# Changes to a minibinder against an anti-sigma factor antagonist

The target was an anti-sigma factor antagonist from Thermodesulfobacteriota.

Target sequence: MDITCTLSNNRALVGLSGRMDAVTAPAFEQHCESLITQGTTAVIADMSGLEYISSAGLRSILSSAKKLRTAGGNLSFCGMTGMVDEVFRVSGFFKMFRVFATKDEALAE

Starting binder, the first template: SEEELEIRLFREVFKIFEKFIKRYRENGEDPDKVIEDFAREVRENFTEEELKKIGDLIEALIDFFPFAVEQ

Modelled complex:
């Protein structure tokens, strides 16, 4: 899984691509922890490049969301497609998190 | 397929989780008791093999419960 990051207006746009599983998910958690340490607590995860998410991936999402919220910020999402979109729908994450169709919509908030 | 099985397991786990969030909100029960009952119901509704696949998610949902009920 590859991670990119763009900082703008005290927000981080974190791009994820590939597969989020037990091997790769810790990198996302560590990246969010680093952002918090740097003073950035509003994170938008761009899921448009993510093709797969496992149970461990969902765990990392929940853990990171908890850490960001505890730090006074939040975790939101954009660009989900395919299997990942279906997982978010069945998980009820759309009820717990802000989810946008595109990164431009997420950034306009 | 394996992905379809995983999605079905996630759907079932989250159905149970939402049931216990609603129960907590409506009845004002001890959160520790609600969490214990959630864990027990999950163990009763899944095989050992299935629990190996979703164990990380179950533990994460238990840990996330206080944040989920505040919404």
């Amino acid at each position: 899984m590859d991670i990119t990051c763009t900082l703008s207006n005290n927000r981080a746009l974190v791009g994820l691509s590939g597969r989020m599983d037990a091997v790769t998910a810790p990198a996302f958690e560590q990246h969010c922890e680093s952002l918090i340490t740097q003073g950035t607590t509003a994170v938008i995860a761009d899921m448009s490049g993510l093709e797969y998410i496992s149970s461990a991936g969902l765990r990392s999402i929940l853990s990171s969301a908890k850490k960001l919220r505890t730090a006074g910020g939040n975790l939101s999402f954009c660009g989900m497609t395919g299997m990942v979109d279906e997982v978010f729908r069945v998980s009820g994450f759309f009820k717990m998190f802000r989810v946008f169709a595109t990164k431009d919509e997420a950034l306009a908030e | 397929s394996e992905e379809e099985l995983e999605i079905r397991l996630f759907r079932e786990v989250f159905k149970i989780f939402e049931k216990f969030i609603k129960r907590y909100r409506e009845n004002g029960e001890d959160p520790d008791k609600v969490i214990e009952d959630f864990a027990r119901e999950v163990r009763e509704n899944f095989t050992e093999e299935e629990l190996k696949k979703i164990g990380d998610l179950i533990e994460a949902l238990i840990d996330f419960f206080p944040f989920a009920v505040e919404q």

Every structure and binding effect described here was computed, and none was measured.

## F14L + F67Y

Predicted binding was reduced. Binder Leu14, on helix 1, still met target Ser91 and Phe93, and binder Tyr67, on helix 3, kept its hold on target Lys66 and Arg69. The losses lay elsewhere, notably between binder Ile7 and target Glu86 and Val90, so local contacts did not explain the result.

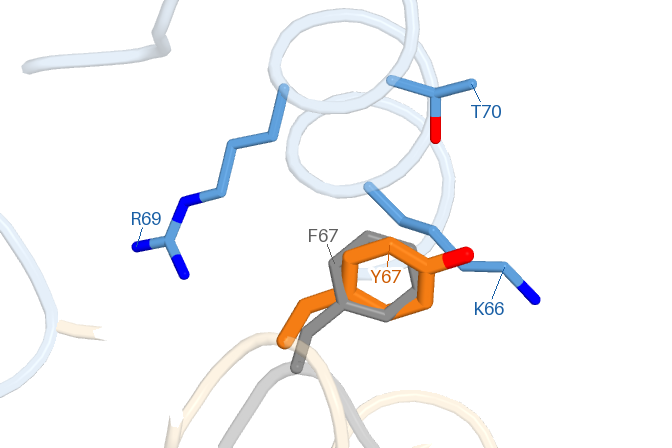
F67Y beside target Lys66, Arg69 and Thr70, with the old side chain gray, the new one orange and target residues blue. Only one of the repeated predictions is pictured each time, with dashes for its possible hydrogen bonds; a bond that most other predictions lack is treated as absent in the text.

## E3V + L57I

This mutant underperformed the template in silico. Binder residue 3 traded target Tyr52 for Met83. On helix 3, Ile57 still touched target Leu58 but lacked leucine's backbone hydrogen bond to target Ser55. Isoleucine branches close to the backbone and may have fitted less comfortably, though either change could have been responsible.

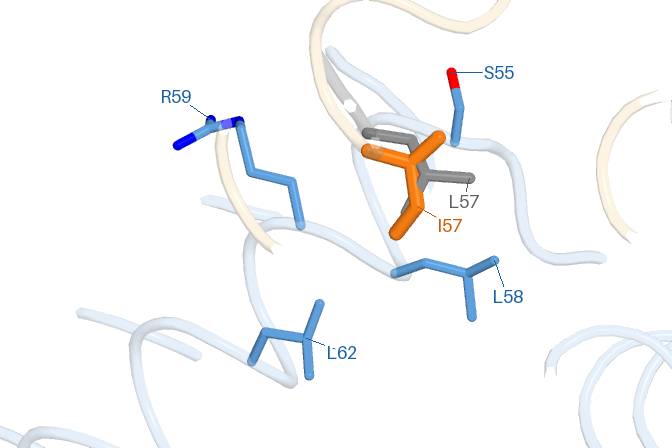
L57I with target Ser55, Leu58, Arg59 and Leu62.

## F10M + F14M

The pair was predicted to be harmless, and the template stayed. Binder Met10 kept target Ser54 and Ser55 but lost the hydrophobic Leu58 and Val87, while Met14 retained the old ring's partners. New polar contacts from binder Glu3 and Glu6 may have compensated.

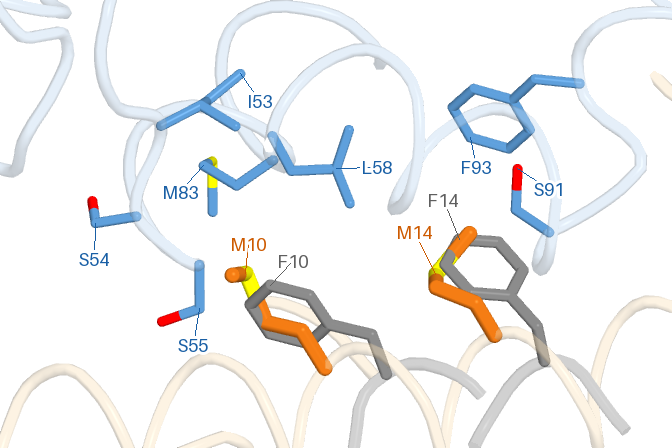
F10M and F14M with target Ser54, Ser55, Leu58, Ser91 and Phe93.

## F14R + A60W

The mutant was predicted to bind far more weakly, and it could not be placed reliably on the target. Binder Ala60 had sat against target Arg59 and Leu62, where tryptophan probably lacked room. Arg14 also brought a charge to the spot that had faced target Phe93.

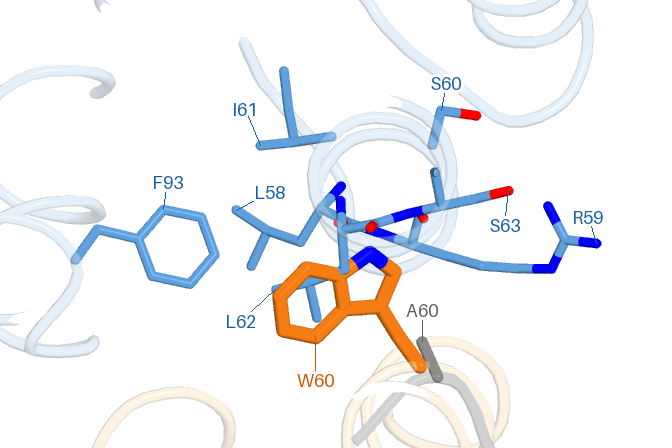
A60W laid onto the template's pose, near target Leu58, Arg59, Leu62 and Phe93.

## E6P + F14Y

The modelled interaction got weaker. Binder Glu6 had rested on target Tyr52 and hydrogen-bonded to it, whereas proline made no lasting contact and, lacking an amide hydrogen, may have disturbed helix 1. Binder Tyr14 kept target Ser91 but exchanged Phe93 for Gly92 and Lys95.

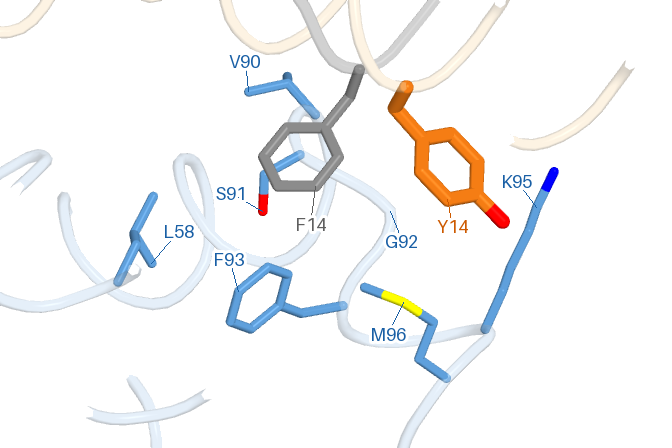
F14Y among target Ser91, Gly92, Phe93 and Lys95.

## F64W + P66L

Predicted binding improved, and this mutant became the template. Binder Trp64 kept phenylalanine's contacts with target Leu62, Lys66, Met96 and Phe97 and added Ala65 and Arg69, suggesting that the larger ring covered this patch better. Binder residue 66 had no lasting target contact before or after, but removing its proline may have steadied helix 3.

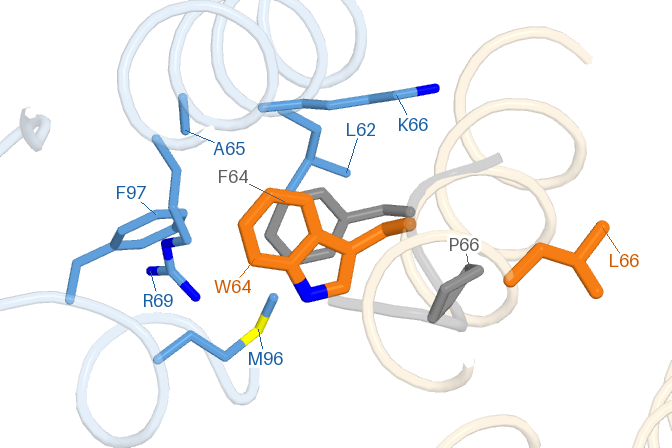
F64W and P66L, shown with target Leu62, Ala65, Lys66, Arg69, Met96 and Phe97.

## I54Y + W64I

These changes were predicted to be very harmful, leaving the binding geometry uncertain. Isoleucine at binder position 64 probably could not span the surface that tryptophan had covered. Binder Ile54 had only grazed target Ser55, though a bulky tyrosine there might also have upset the fit.

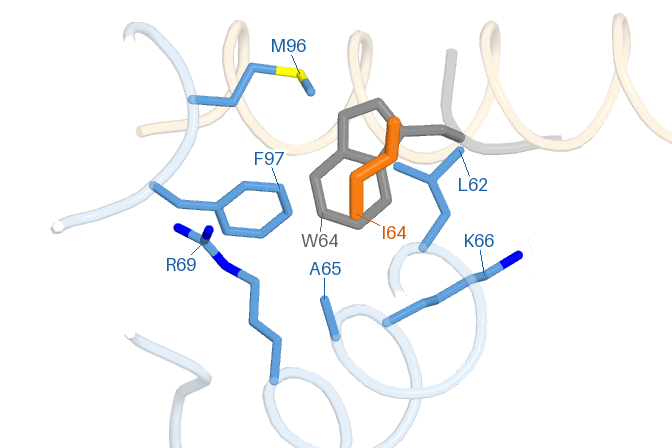
W64I with target Leu62, Ala65, Lys66, Arg69, Met96 and Phe97.

## L61I + F67Y

The modelled interaction weakened sharply. Binder Ile61 brushed target Leu62 as leucine had, and Tyr67 still lay against target Lys66 and Arg69. Farther along helix 3, binder Asp56 lost its packing on target Ser55 and Ala56, and Leu57 lost its backbone hydrogen bond. Why these contacts gave way was unclear.

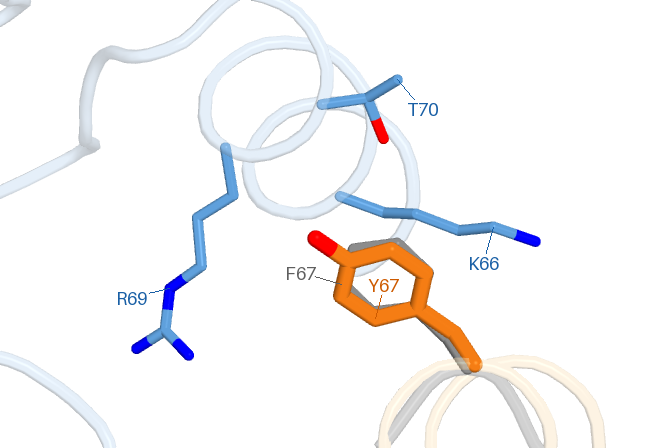
F67Y next to target Lys66, Arg69 and Thr70.

## D56P + A60G

The mutant was predicted to bind much more tightly and took over as the template. Binder Pro56 gave up aspartate's salt bridge to target Arg59 but still packed against Ser55, Ala56 and Arg59. Binder Gly60 only skimmed target Arg59 and Leu62. Meanwhile, binder Ile54 gained a backbone hydrogen bond to target Ser55, and Leu61 settled against target Leu62. Shedding alanine's methyl group may have let helix 3 sit closer, although proline's share of the gain could not be separated.

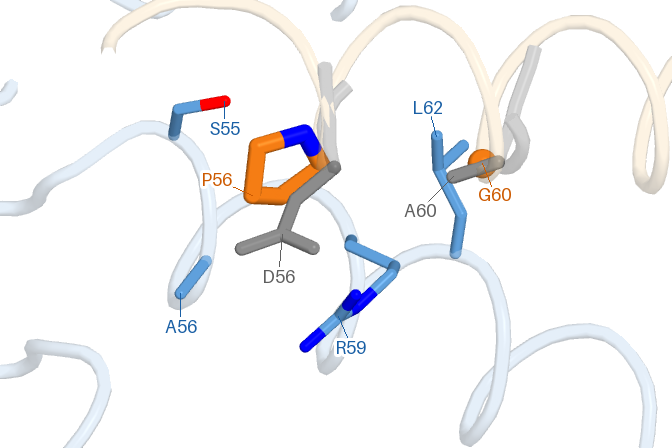
D56P and A60G facing target Ser55, Ala56, Arg59 and Leu62.

## F10Y + E59Y

Predicted binding was essentially unchanged, so neither change was kept. Binder Tyr10 retained target Leu58 and Val87 and added a hydrogen bond to the backbone of target Ser55. Binder Tyr59 lost glutamate's salt bridge to target Arg59. The effects may have cancelled, or both may have been small.

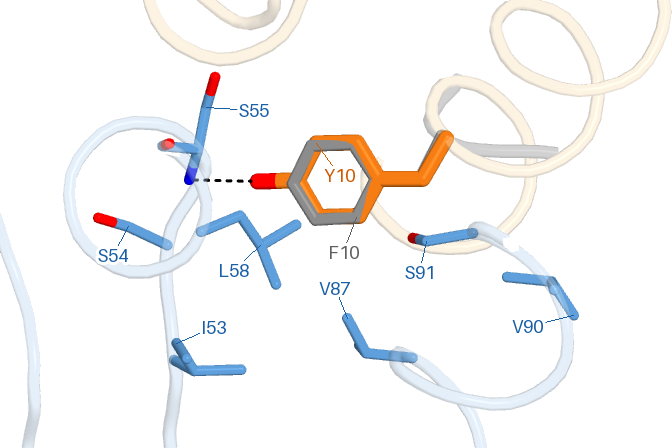
F10Y with target Ser54, Ser55, Leu58 and Val87.

## E3R + G55D

This mutant matched the template in silico without replacing it. Binder Arg3 stayed on target Tyr52, though it lost Met83 and approached the like-charged Arg19. Binder Asp55 lacked glycine's light touch on target Ser55, and binder residues 54 and 57 lost their backbone hydrogen bonds to that serine. These contacts did not explain the neutral result.

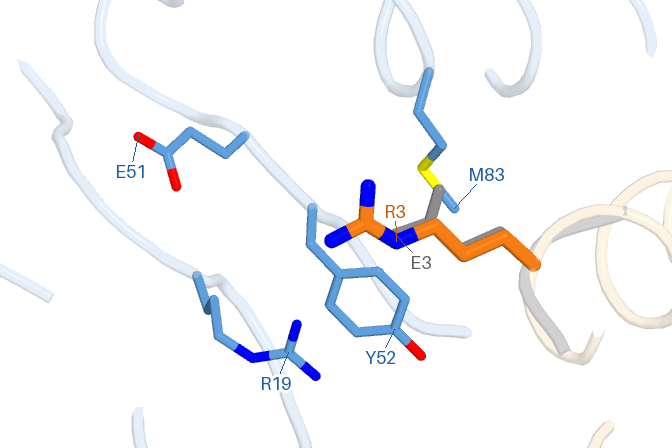
E3R near target Arg19, Glu51, Tyr52 and Met83.

## F17L + F67L

Predicted binding fell steeply. Binder Leu17 lost the faint contact that phenylalanine had made with target Met96, and Leu67 kept target Lys66 but not Arg69. A flat ring can lie along an arginine side chain, so its removal at 67 was a plausible cause. Phe17 might also have supported the binder's own fold.

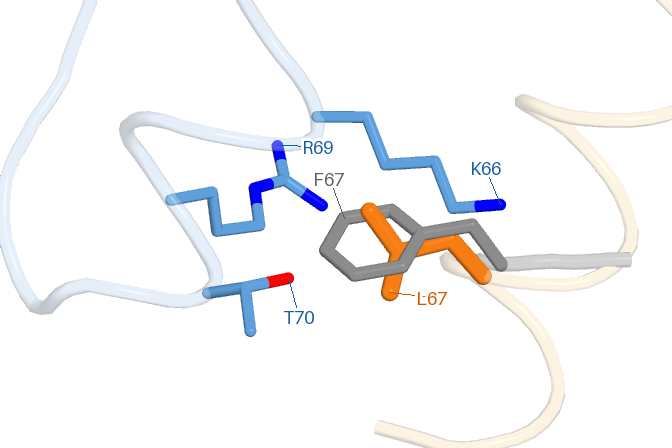
F67L beside target Lys66, Arg69 and Thr70.

## F14L + L57I

The mutant underperformed by a wide margin in silico. Binder Leu14 held only target Ser91, dropping Gly92 and Lys95, and helix 1 lost contacts with target Tyr52, Met83 and Val90. Binder Ile57 preserved leucine's contacts this time, including the hydrogen bond. Each change had appeared in an earlier mutant with reduced predicted binding, but neither was tested alone.

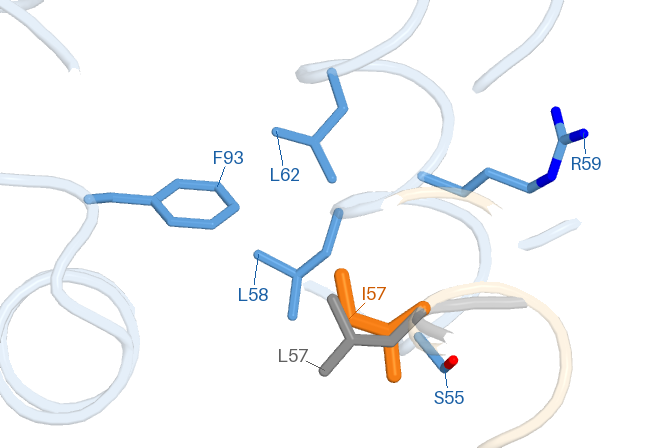
L57I among target Ser55, Leu58, Arg59, Leu62 and Phe93.

## G60W + D63A

The modelled interaction became far weaker, with no dependable arrangement of the two proteins. Tryptophan at binder position 60 again seemed too large for the space beside target Arg59 and Leu62. Binder Ala63 also removed the carboxylate that had formed a salt bridge with target Lys66.

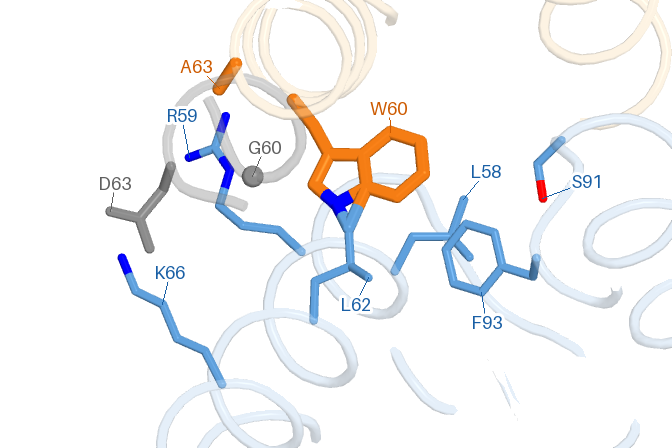
G60W and D63A with target Leu58, Arg59, Leu62 and Lys66.

## E6A + G60S

This pair was predicted to be strongly harmful. Binder Ala6 lost the hydrogen bond to target Tyr52. Binder Ser60 touched target Arg59 and Leu62 more fully than glycine had, yet its neighbors suffered: binder Glu59 lost its salt bridge and Leu61 its packing. Even a small side chain at 60 may have propped the helix away.

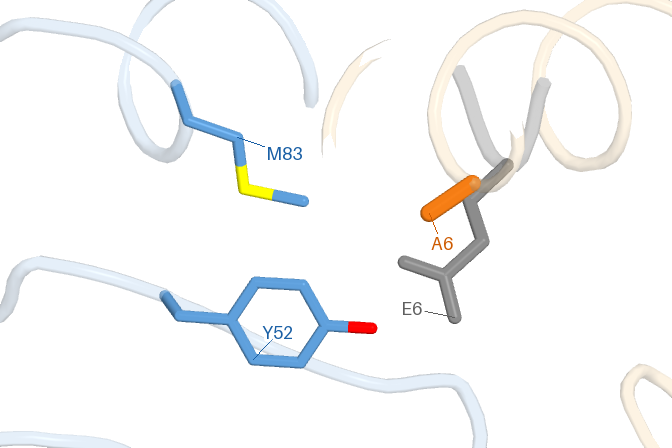
E6A near target Tyr52 and Met83.

## E59Q + L61K

The modelled interaction was about as strong as before, and the template was retained. Binder Gln59 packed on target Arg59 without a salt bridge, again suggesting that this charge pair was dispensable. Binder Lys61 left target Leu62 and hydrogen-bonded to the backbone of Ser91, while binder Leu57 gained target Phe93.

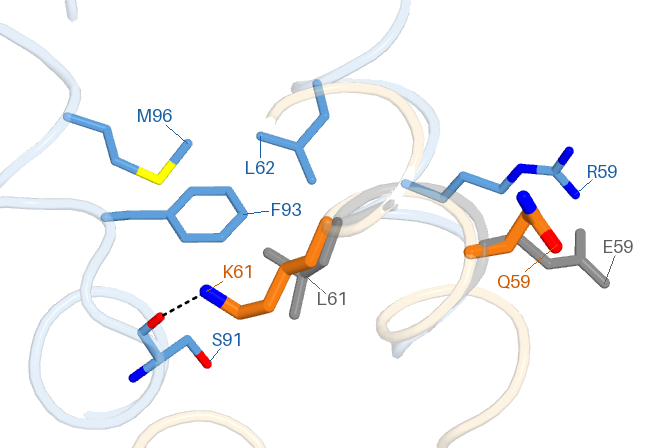
L61K and E59Q with target Arg59, Leu62, Ser91 and Phe93.

## F14G + A68M

The pair was predicted to be helpful and was carried forward as the new template. Binder Gly14 gave up the ring's packing on target Ser91, Gly92 and Lys95, keeping just a light touch on Val90 and Ser91. Binder Met68 reached target Arg69, which alanine had not, and Leu57 picked up target Phe93. These gains may have outweighed the lost ring, but neither change could be credited alone.

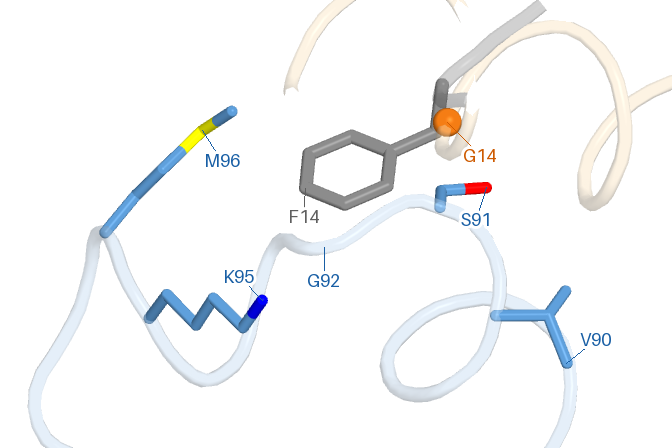
F14G with target Val90, Ser91, Gly92, Lys95 and Met96.

## G14Y + I54T

Predicted binding stayed about level, and the template stood. Binder Tyr14 packed against target Ser91, Gly92 and Met96, and helix 1 regained several contacts, though binder Phe17 lost Met96. Binder Thr54 kept the hydrogen bond to target Ser55, which needed only its backbone. More contact around position 14 brought no clear predicted benefit.

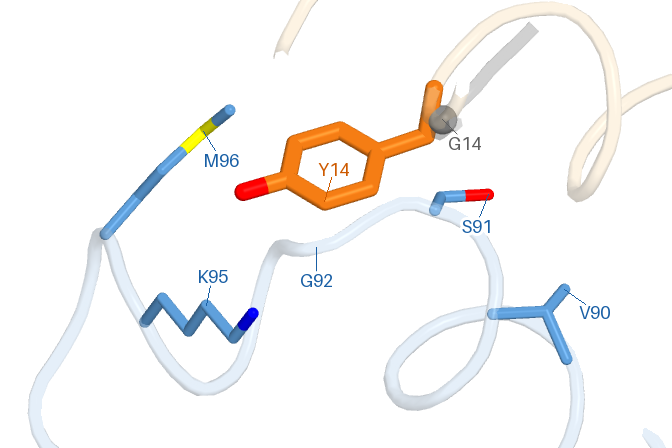
G14Y among target Val90, Ser91, Gly92, Lys95 and Met96.

## L57S + D63Y

This mutant was predicted to bind much more weakly and yielded no trustworthy complex. Binder Leu57 had lain against target Ser55, Leu58 and Phe93, a largely hydrophobic site that small, polar serine probably could not fill. Binder Tyr63 also removed the charge that had paired with target Lys66.

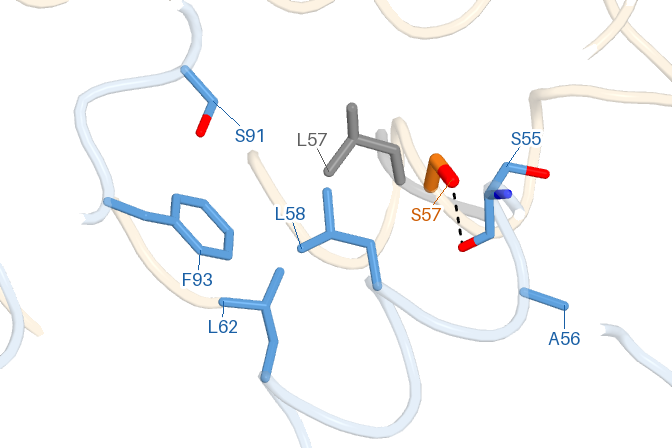
L57S with target Ser55, Leu58, Leu62 and Phe93.

## The resulting design

The best design carried F64W + P66L, D56P + A60G and F14G + A68M. It was predicted to bind far more tightly than the starting binder, with a confidently modelled interface.

Final sequence: SEEELEIRLFREVGKIFEKFIKRYRENGEDPDKVIEDFAREVRENFTEEELKKIGPLIEGLIDWFLFMVEQ

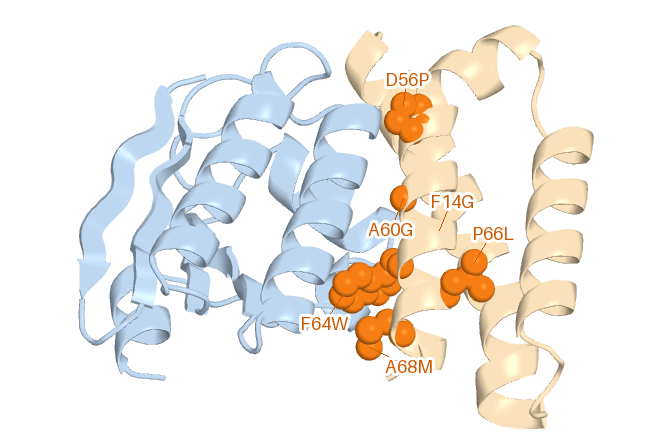
The whole final complex, with the target pale blue, the binder pale orange and side chains that differ from the start as orange spheres.

## What the predictions favored

Because changes came in pairs, each single-position preference was an inference. Binder helix 3 carried most of the interface. The predictions favored Pro56 with Gly60 against target Ala56, Arg59 and Leu62, leucine at 57 against target Leu58 and Phe93, and tryptophan at 64 over target Leu62, Ala65, Lys66 and Phe97. They also favored an acid at binder position 63 opposite target Lys66, and Phe67 and Met68 along target Arg69. The binder's backbone at 53, 54 and 57 hydrogen-bonded to target Ser55.

On helix 1, the predictions favored keeping Glu6 on target Tyr52 and Phe17 by target Met96. Binder position 10, facing target Leu58 and Val87, accepted phenylalanine, tyrosine or methionine, and position 14 needed no ring in the final design. Binder Glu59 was replaceable.

The predictions argued most against bulk at binder position 60, where even serine accompanied a large loss. They also disfavored mutants with isoleucine or serine at 57, isoleucine at 64, no acid at 6 or 63, leucine at 14, or tyrosine or leucine at 67.